User: The target is a DUF4822 domain-containing protein, or possibly one domain of it: MFKKWLVVLTASLSIGAVGICAQPQQSAQAQSVYRKVPKAYRGTWTLRSPKYDRGEKLVVHARSVKSYVFRFKGKKLGVHVGKHNRYVTVFQIHKGKQVGENYNLKRSHYKHHKALKVSYDTQVEYFTK

The starting design is a 91-residue minibinder: MSREELREFAAEAKREMAKIIENAERRGLDTSIARRVYEAFDEVYRRAARGERVDVSRVERLLDELEEEEAPEPLDFAINELVDAFLDLVQ

Here is the predicted structure of the unmutated complex.
């Protein structure tokens, strides 16, 4: 089915292959750290709240999460998938151990649009596509 | 996942990476990481086209190592998009 793949620049590529662990595993796999960020969080998201003039971005890939606040990639990226795949926590890995702040990305809505609610320290931010 | 699917994916991955590398070179950007990604999929393409077995796990490990490297934008974004698509294909 997935034959006309053009990744960069144009097509919004919605992968219908829901090979992400079955729903029962989501509740039992709270200990799944250092794995891929699930598809539900992936994409390029734009900061909507609080309002800034620069259109700050949060770019989420399977093994790369980059925002205007933090950037974690590859083996330096830690991921904890929350219950029912409703949120993920991302964090930095250094020498095999978690360091620094946790960044929580929760699937949410903002003004009726699908959003990621990003929480860290005392900040709460909403990003939409 | 069939060898034909891998061949088709690799052909498109090579084509896309080649275009991005070419544009990046004109802009004076470092293309070394992107070229290694290109070469990885060139090998996948060649093996699949010759009817040979493709070691998907080895490709995944190589891509993991390359994603930890510093690639300049827009190359880094393109590489991450390609890796996401590849991981979905081989799951």
């Amino acid at each position: 089915m997935f034959k006309k793949w053009l990744v960069v620049l144009t097509a919004s590529l919605s992968i219908g292959a829901v090979g992400i662990c079955a729903q029962p595993q989501q509740s039992a796999q709270a200990q799944s750290v250092y794995r891929k960020v699930p598809k539900a969080y992936r994409g390029t998201w734009t900061l909507r709240s609080p309002k800034y003039d620069r259109g700050e971005k949060l770019v989420v890939h399977a093994r790369s999460v980059k925002s205007y606040v933090f950037r974690f990639k590859g083996k330096k990226l830690g991921v904890h998938v929350g219950k029912h795949n409703r949120y993920v926590t991302v964090f930095q890995i250094h020498k095999g151990k978690q360091v620094g702040e946790n960044y929580n990305l929760k699937r949410s809505h903002y003004k009726h649009h699908k959003a990621l609610k990003v929480s860290y320290d005392t900040q709460v931010e909403y990003f939409t596509k | 996942m069939s060898r034909e699917e891998l061949r088709e994916f690799a052909a498109e991955a090579k084509r896309e990476m080649a275009k991005i590398i070419e544009n990046a070179e004109r802009r004076g950007l470092d293309t070394s990481i992107a070229r290694r990604v290109y070469e990885a999929f060139d090998e996948v393409y060649r093996r699949a086209a010759r009817g040979e077995r493709v070691d998907v796990s080895r490709v995944e490990r190589l891509l993991d190592e390359l994603e930890e490297e510093e690639a300049p934008e827009p190359l880094d974004f393109a590489i991450n998009e390609l890796v996401d698509a590849f991981l979905d294909l081989v799951q």

What is the site like?

Model: The target offers a hydrophobic stretch near its N-terminus, including Trp5, Leu6, Val8, Leu9, Leu13 and Ile15, and a strand bearing Val59 and His61. Much of the rest is basic, including Lys36, Lys39, Arg42, Arg63, Lys66, Lys73 and Lys75. Every structure and outcome here is computed, and none is measured.

User: After the binder swap Leu87Asp, does binding to the target go down?

Model: Yes, predicted binding goes down. This puts a short acid in place of a hydrophobic side chain in helix 4. Neither the start nor the mutant can be placed reliably on the target, so there are no contacts to compare. The start remains the current lead.

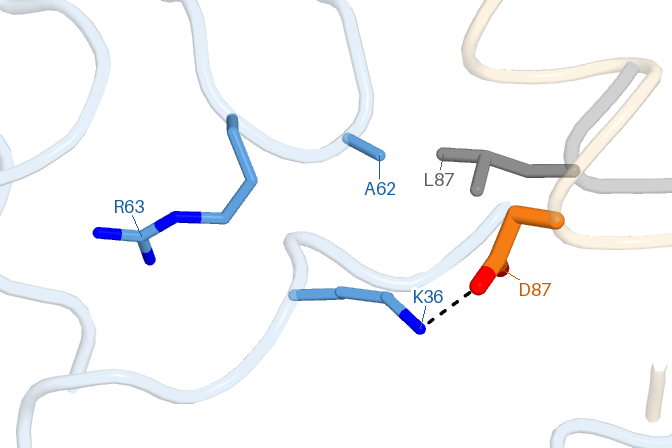
Leu87Asp, with the old side chain in gray, the new one in orange, and target Lys36, Ala62 and Arg63 in blue. Throughout, dashed lines are the polar contacts of just the one model drawn; only those that persist from model to model count as bonds in the text.

User: Glu16Ile: good idea or bad idea for binding?

Model: Bad idea; predicted binding drops. Helix 1 trades a carboxylate for a branched hydrocarbon that cannot form hydrogen bonds. With both poses uncertain, the cause is unclear.

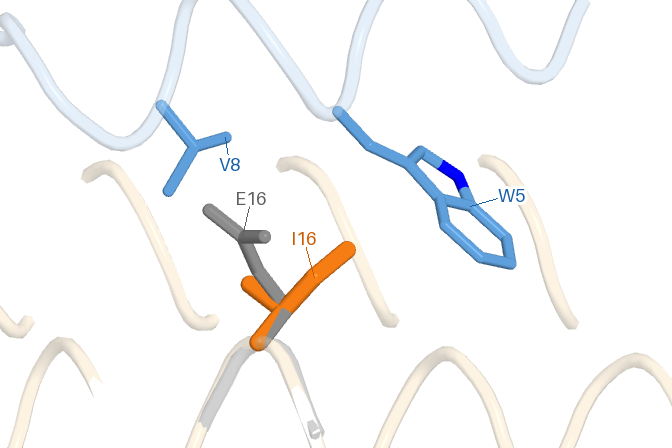
Glu16Ile with target Trp5 and Val8, the old binder overlaid on the new pose.

User: What consequence does Asp84Ala have for binding?

Model: Modelled binding becomes weaker. Alanine suits a helix, but it strips this helix 4 position of its charge. No dependable pose shows whether that loss is responsible.

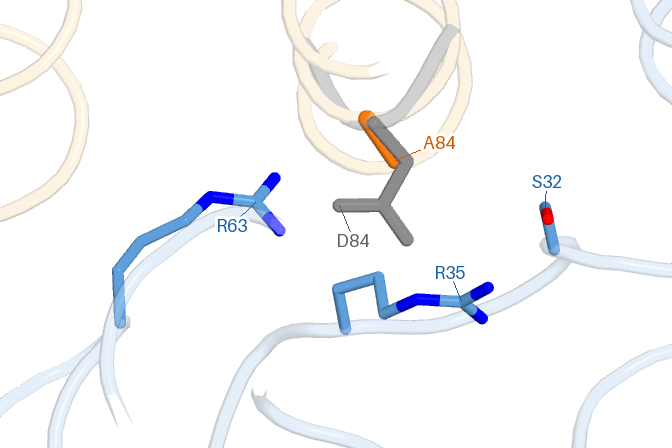
Asp84Ala with target Ser32, Arg35 and Arg63, the old binder overlaid on the new pose.

User: Identify the impact of Asp84Met on binding strength.

Model: Predicted strength decreases, and the binder's placement stays unresolved. Methionine offers far more nonpolar surface than alanine, yet both fall below the start, which suggests that hydrophobicity does not make up for losing aspartate.

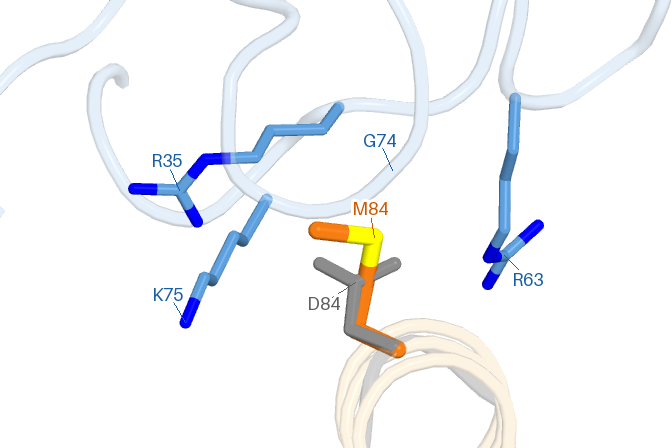
Asp84Met with target Arg35, Arg63, Gly74 and Lys75, the old binder overlaid on the new pose.

User: After Asp76Pro, does binding go down?

Model: Yes, it is predicted to go down. Proline removes both a charge and a backbone hydrogen-bond donor from helix 4. Either could matter, but there is no settled interface to judge by.

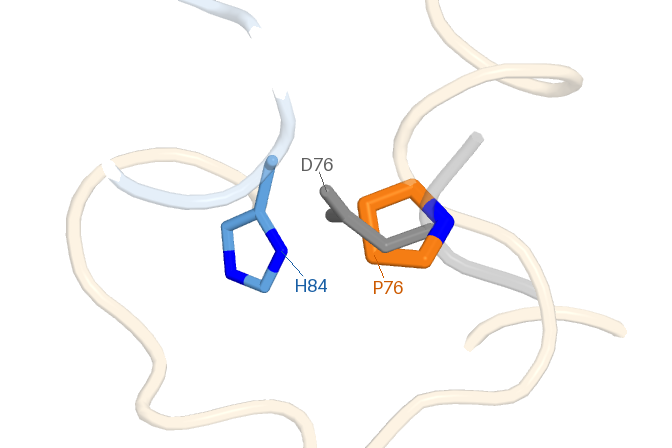
Asp76Pro with target His84, the old binder overlaid on the new pose.

User: Glu12Val: good idea or bad idea?

Model: Bad idea; computed binding drops. Valine is shorter than glutamate, uncharged and less inclined to form a helix, which might disturb helix 1. The poses are too uncertain to supply an explanation from contacts.

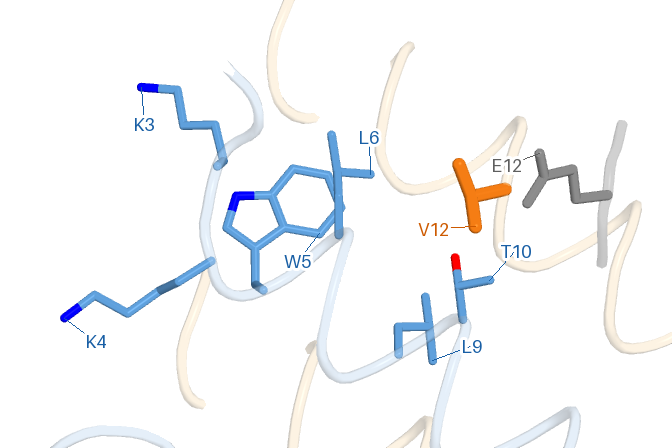
Glu12Val with target residues including Trp5, Leu6 and Leu9.

User: What does Asp88Arg do to binding?

Model: Binding is expected to weaken. The swap reverses a charge in helix 4, and a positive side chain plausibly suits this basic site poorly. That is an inference, as neither version docks convincingly.

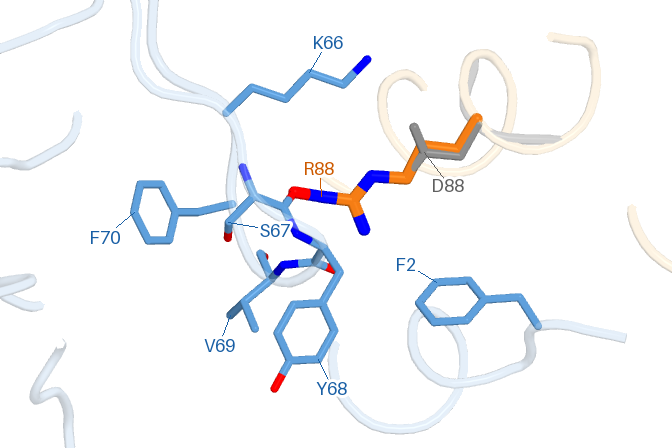
Asp88Arg with target residues including Phe2, Lys66 and Tyr68, the old binder overlaid on the new pose.

User: Identify the impact of Asp84Glu on binding strength.

Model: Modelled strength decreases, again without a trustworthy pose. Glutamate keeps the charge and adds one methylene, so charge alone cannot explain this position. Together with alanine and methionine, it suggests that aspartate's particular length and geometry matter.

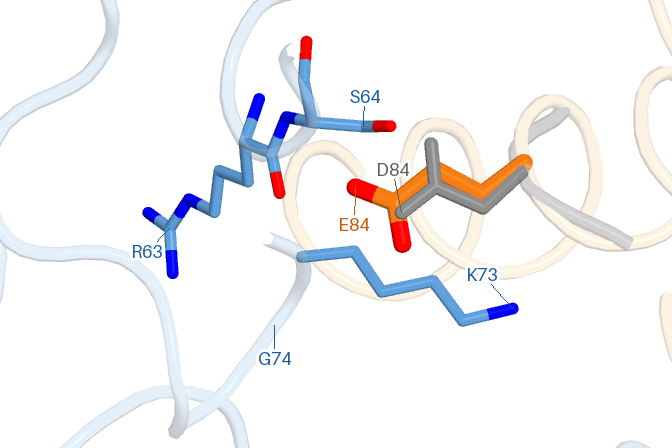
Asp84Glu with target Arg63, Ser64, Lys73 and Gly74, the old binder overlaid on the new pose.

User: After Leu87Gln, does binding go down?

Model: Yes, predicted binding falls. There are no reliable contacts to read, but a neutral polar residue and an acid have now both done worse than leucine, hinting at a preference for nonpolar character.

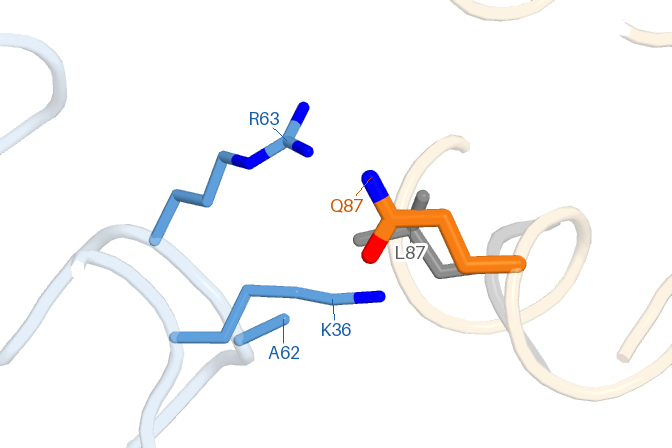
Leu87Gln with target Lys36, Ala62 and Arg63.

User: Asp88Trp: good idea or bad idea?

Model: Bad idea; expected affinity drops, and the start is still the current lead. Like arginine, tryptophan removes the acid and adds bulk. Without a defined pose, those effects cannot be separated.

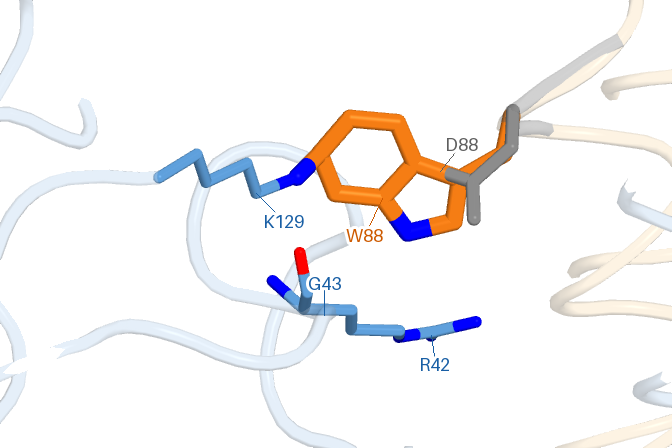
Asp88Trp with target Arg42, Gly43 and Lys129, the old binder overlaid on the new pose.

User: What consequence does Glu68Asp have for binding?

Model: Predicted binding becomes stronger. The acid in helix 3 shortens by one methylene, and the binder, previously hard to place, now takes a defined pose in which Asp68 grazes target Lys75. An acid suits a lysine neighbour, though so faint a contact does not fully explain the gain. This mutant becomes the current lead.

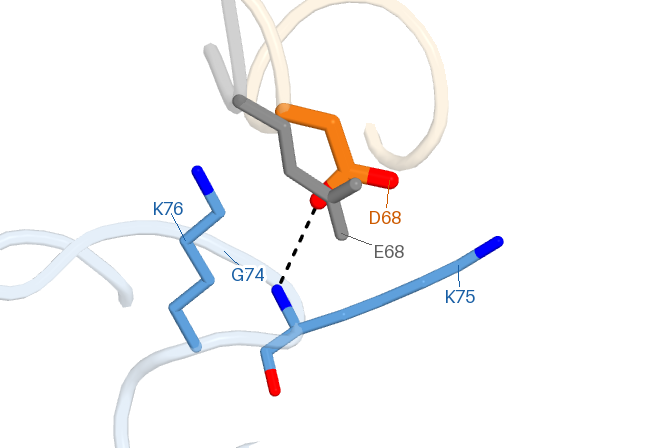
Glu68Asp with target Gly74, Lys75 and Lys76.

User: Identify the impact of Leu87Asp on this lead's binding strength.

Model: Computed strength decreases. In the current lead, Leu87 rests against target Lys36; with aspartate there, the pose becomes uncertain. An acid beside a lysine may look attractive, but lysine also has a long hydrocarbon stem, and leucine probably packs against that. This would fit the glutamine result too. Leu87 stays.

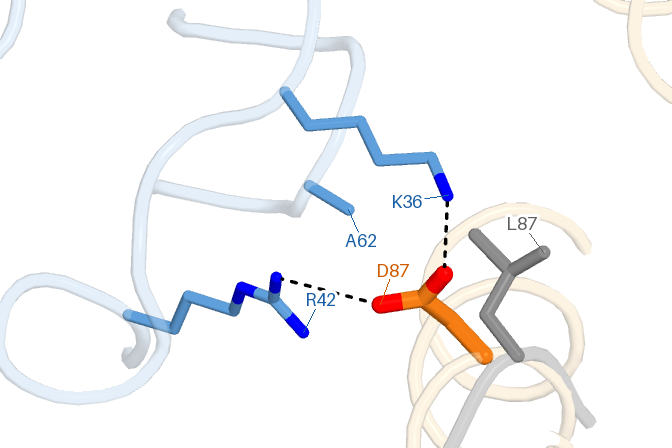
Leu87Asp with target Lys36, Arg42 and Ala62.

User: After Glu67Val, does binding go down?

Model: No, predicted binding goes up instead, by a large margin. Glu67 in helix 3 lies against target Gly74, whereas valine contacts both Gly74 and Lys73. The binder also shifts, bringing its Asp64 against target Gly74 and its Glu70 against target Lys73. A compact nonpolar side chain may let this segment sit more snugly. The current lead is now Glu67Val+Glu68Asp.

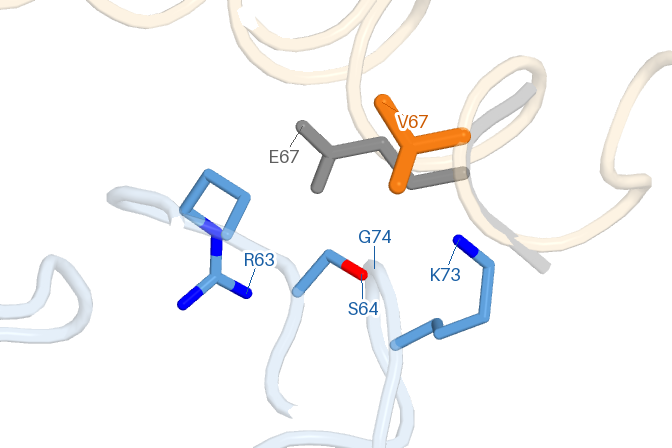
Glu67Val with target Arg63, Ser64, Lys73 and Gly74, the old binder overlaid on the new pose.

User: Ala71Phe: good idea or bad idea?

Model: Good idea; predicted affinity rises. Ala71, in a binder loop, has no consistent contact with the target, and phenylalanine only brushes target Lys73. The pose moves, however. Binder Glu8 gains a salt bridge to target Lys3, binder Val67 a backbone hydrogen bond to target Lys73, and binder Asp68 a hydrogen bond to the backbone of target Lys75.

In exchange, the binder loses the packing of Val67 against target Lys73 and Gly74, and of Asp64 against that glycine. The benefit therefore seems indirect, owing more to repositioning than to the ring's own contact. The swap joins the current lead.

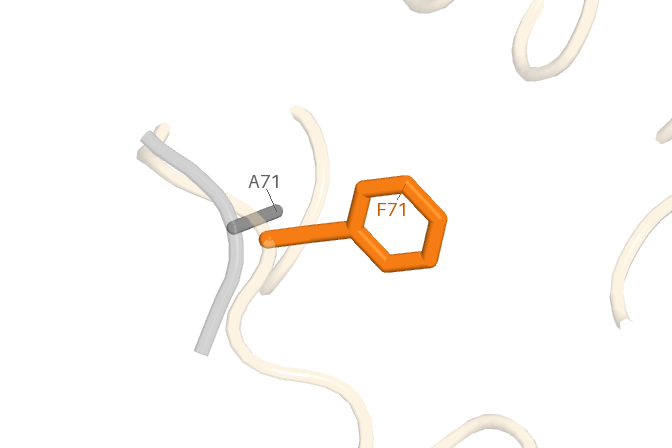
Ala71Phe, with no target residue near enough to be drawn.

User: What consequence does Glu12Phe have for binding?

Model: Modelled binding becomes much weaker. Glu12 in helix 1 lies against target Trp5 and Leu6, and with phenylalanine the binder no longer has a reliable placement. Those hydrophobic neighbours might seem to invite a ring, but valine also does worse than glutamate here. The position may need a slim, flexible stem with a charged tip. Glu12 stays.

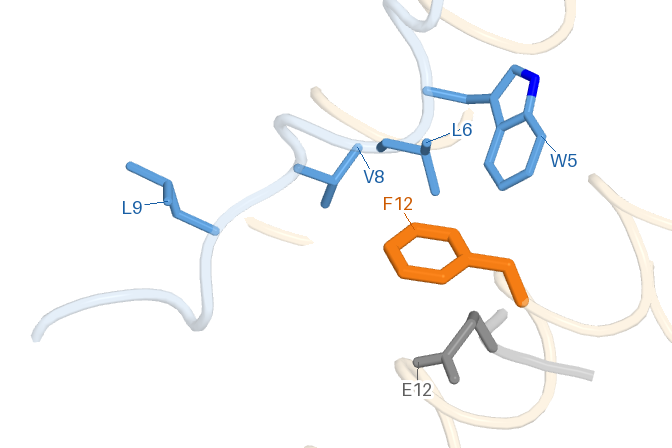
Glu12Phe with target Trp5, Leu6, Val8 and Leu9.

User: Identify the impact of Ala78Gln on binding strength.

Model: Predicted strength decreases sharply. Ala78 in helix 4 sits against target Leu13, while the mutant has no well-defined pose. A longer, polar side chain probably fits badly where a methyl group meets a leucine. Ala78 stays.

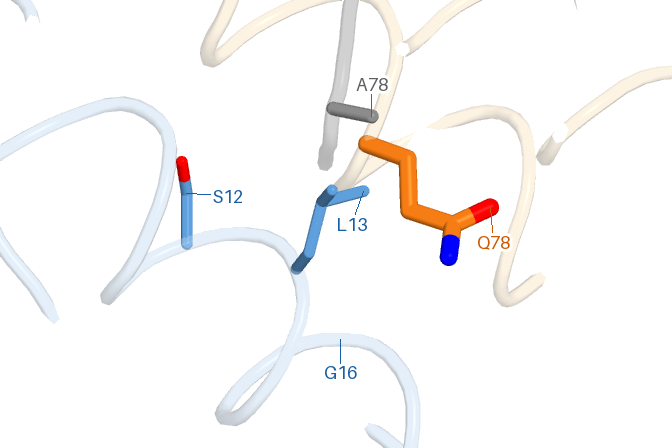
Ala78Gln with target Ser12, Leu13 and Gly16.

User: Which design is best overall?

Model: Glu67Val+Glu68Asp+Ala71Phe, which is predicted to bind far better than the start and has a confidently modelled interface.

Its sequence is: MSREELREFAAEAKREMAKIIENAERRGLDTSIARRVYEAFDEVYRRAARGERVDVSRVERLLDELVDEEFPEPLDFAINELVDAFLDLVQ

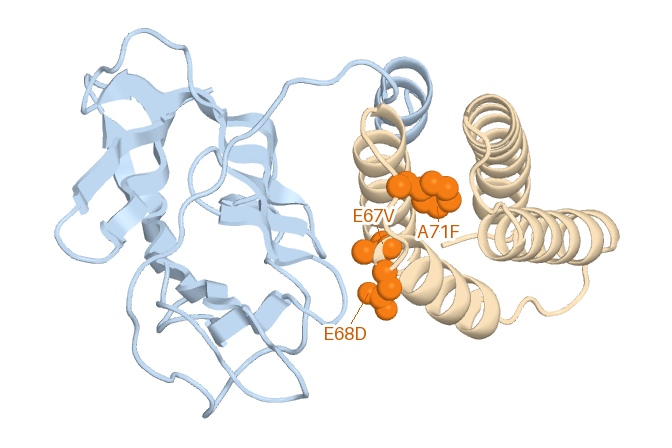
The whole final complex, with the target pale blue, the binder pale orange, and the side chains of Glu67Val+Glu68Asp+Ala71Phe as orange spheres.

User: What does this target want from a binder?

Model: The predictions favor close nonpolar packing accompanied by well-placed acids. On the hydrophobic side, binder Phe9 meets target Trp5 and Leu9, Phe77 meets target Ile15, Val59 and His61, and Leu82 meets target Leu9. These roles come from the modelled structure alone. The swaps support keeping the binder's small Ala78 against target Leu13, its flexible Glu12 against target Trp5 and Leu6, and its nonpolar Leu87 against target Lys36.

The binder's acids answer the target's positive charges. Salt bridges join Glu8 to target Lys3, Asp64 to target Arg63, Glu73 to target Lys66, Asp76 to target Lys66 and Lys73, and Asp88 to target Lys39 and Arg42. Other binder acids make hydrogen bonds: Glu16 to target Ser12, Glu81 to target His61, and Asp84 to the backbone of target Ala62.

All the predicted gains come from the end of binder helix 3 and the following loop, facing target Lys73 to Lys75. There the models prefer a compact valine at 67, a short acid at 68 and phenylalanine at 71, whose effect is probably indirect.

The predictions argue against polar replacements for binder Leu87, glutamine at 78, and valine or phenylalanine at 12. They also favor keeping the acids at 16, 76, 84 and 88, specifically aspartate at 84, although those comparisons lack reliable poses. Avoid choosing by charge alone: aspartate outranks glutamate at both 68 and 84, and leucine outranks an acid at 87 even beside a target lysine.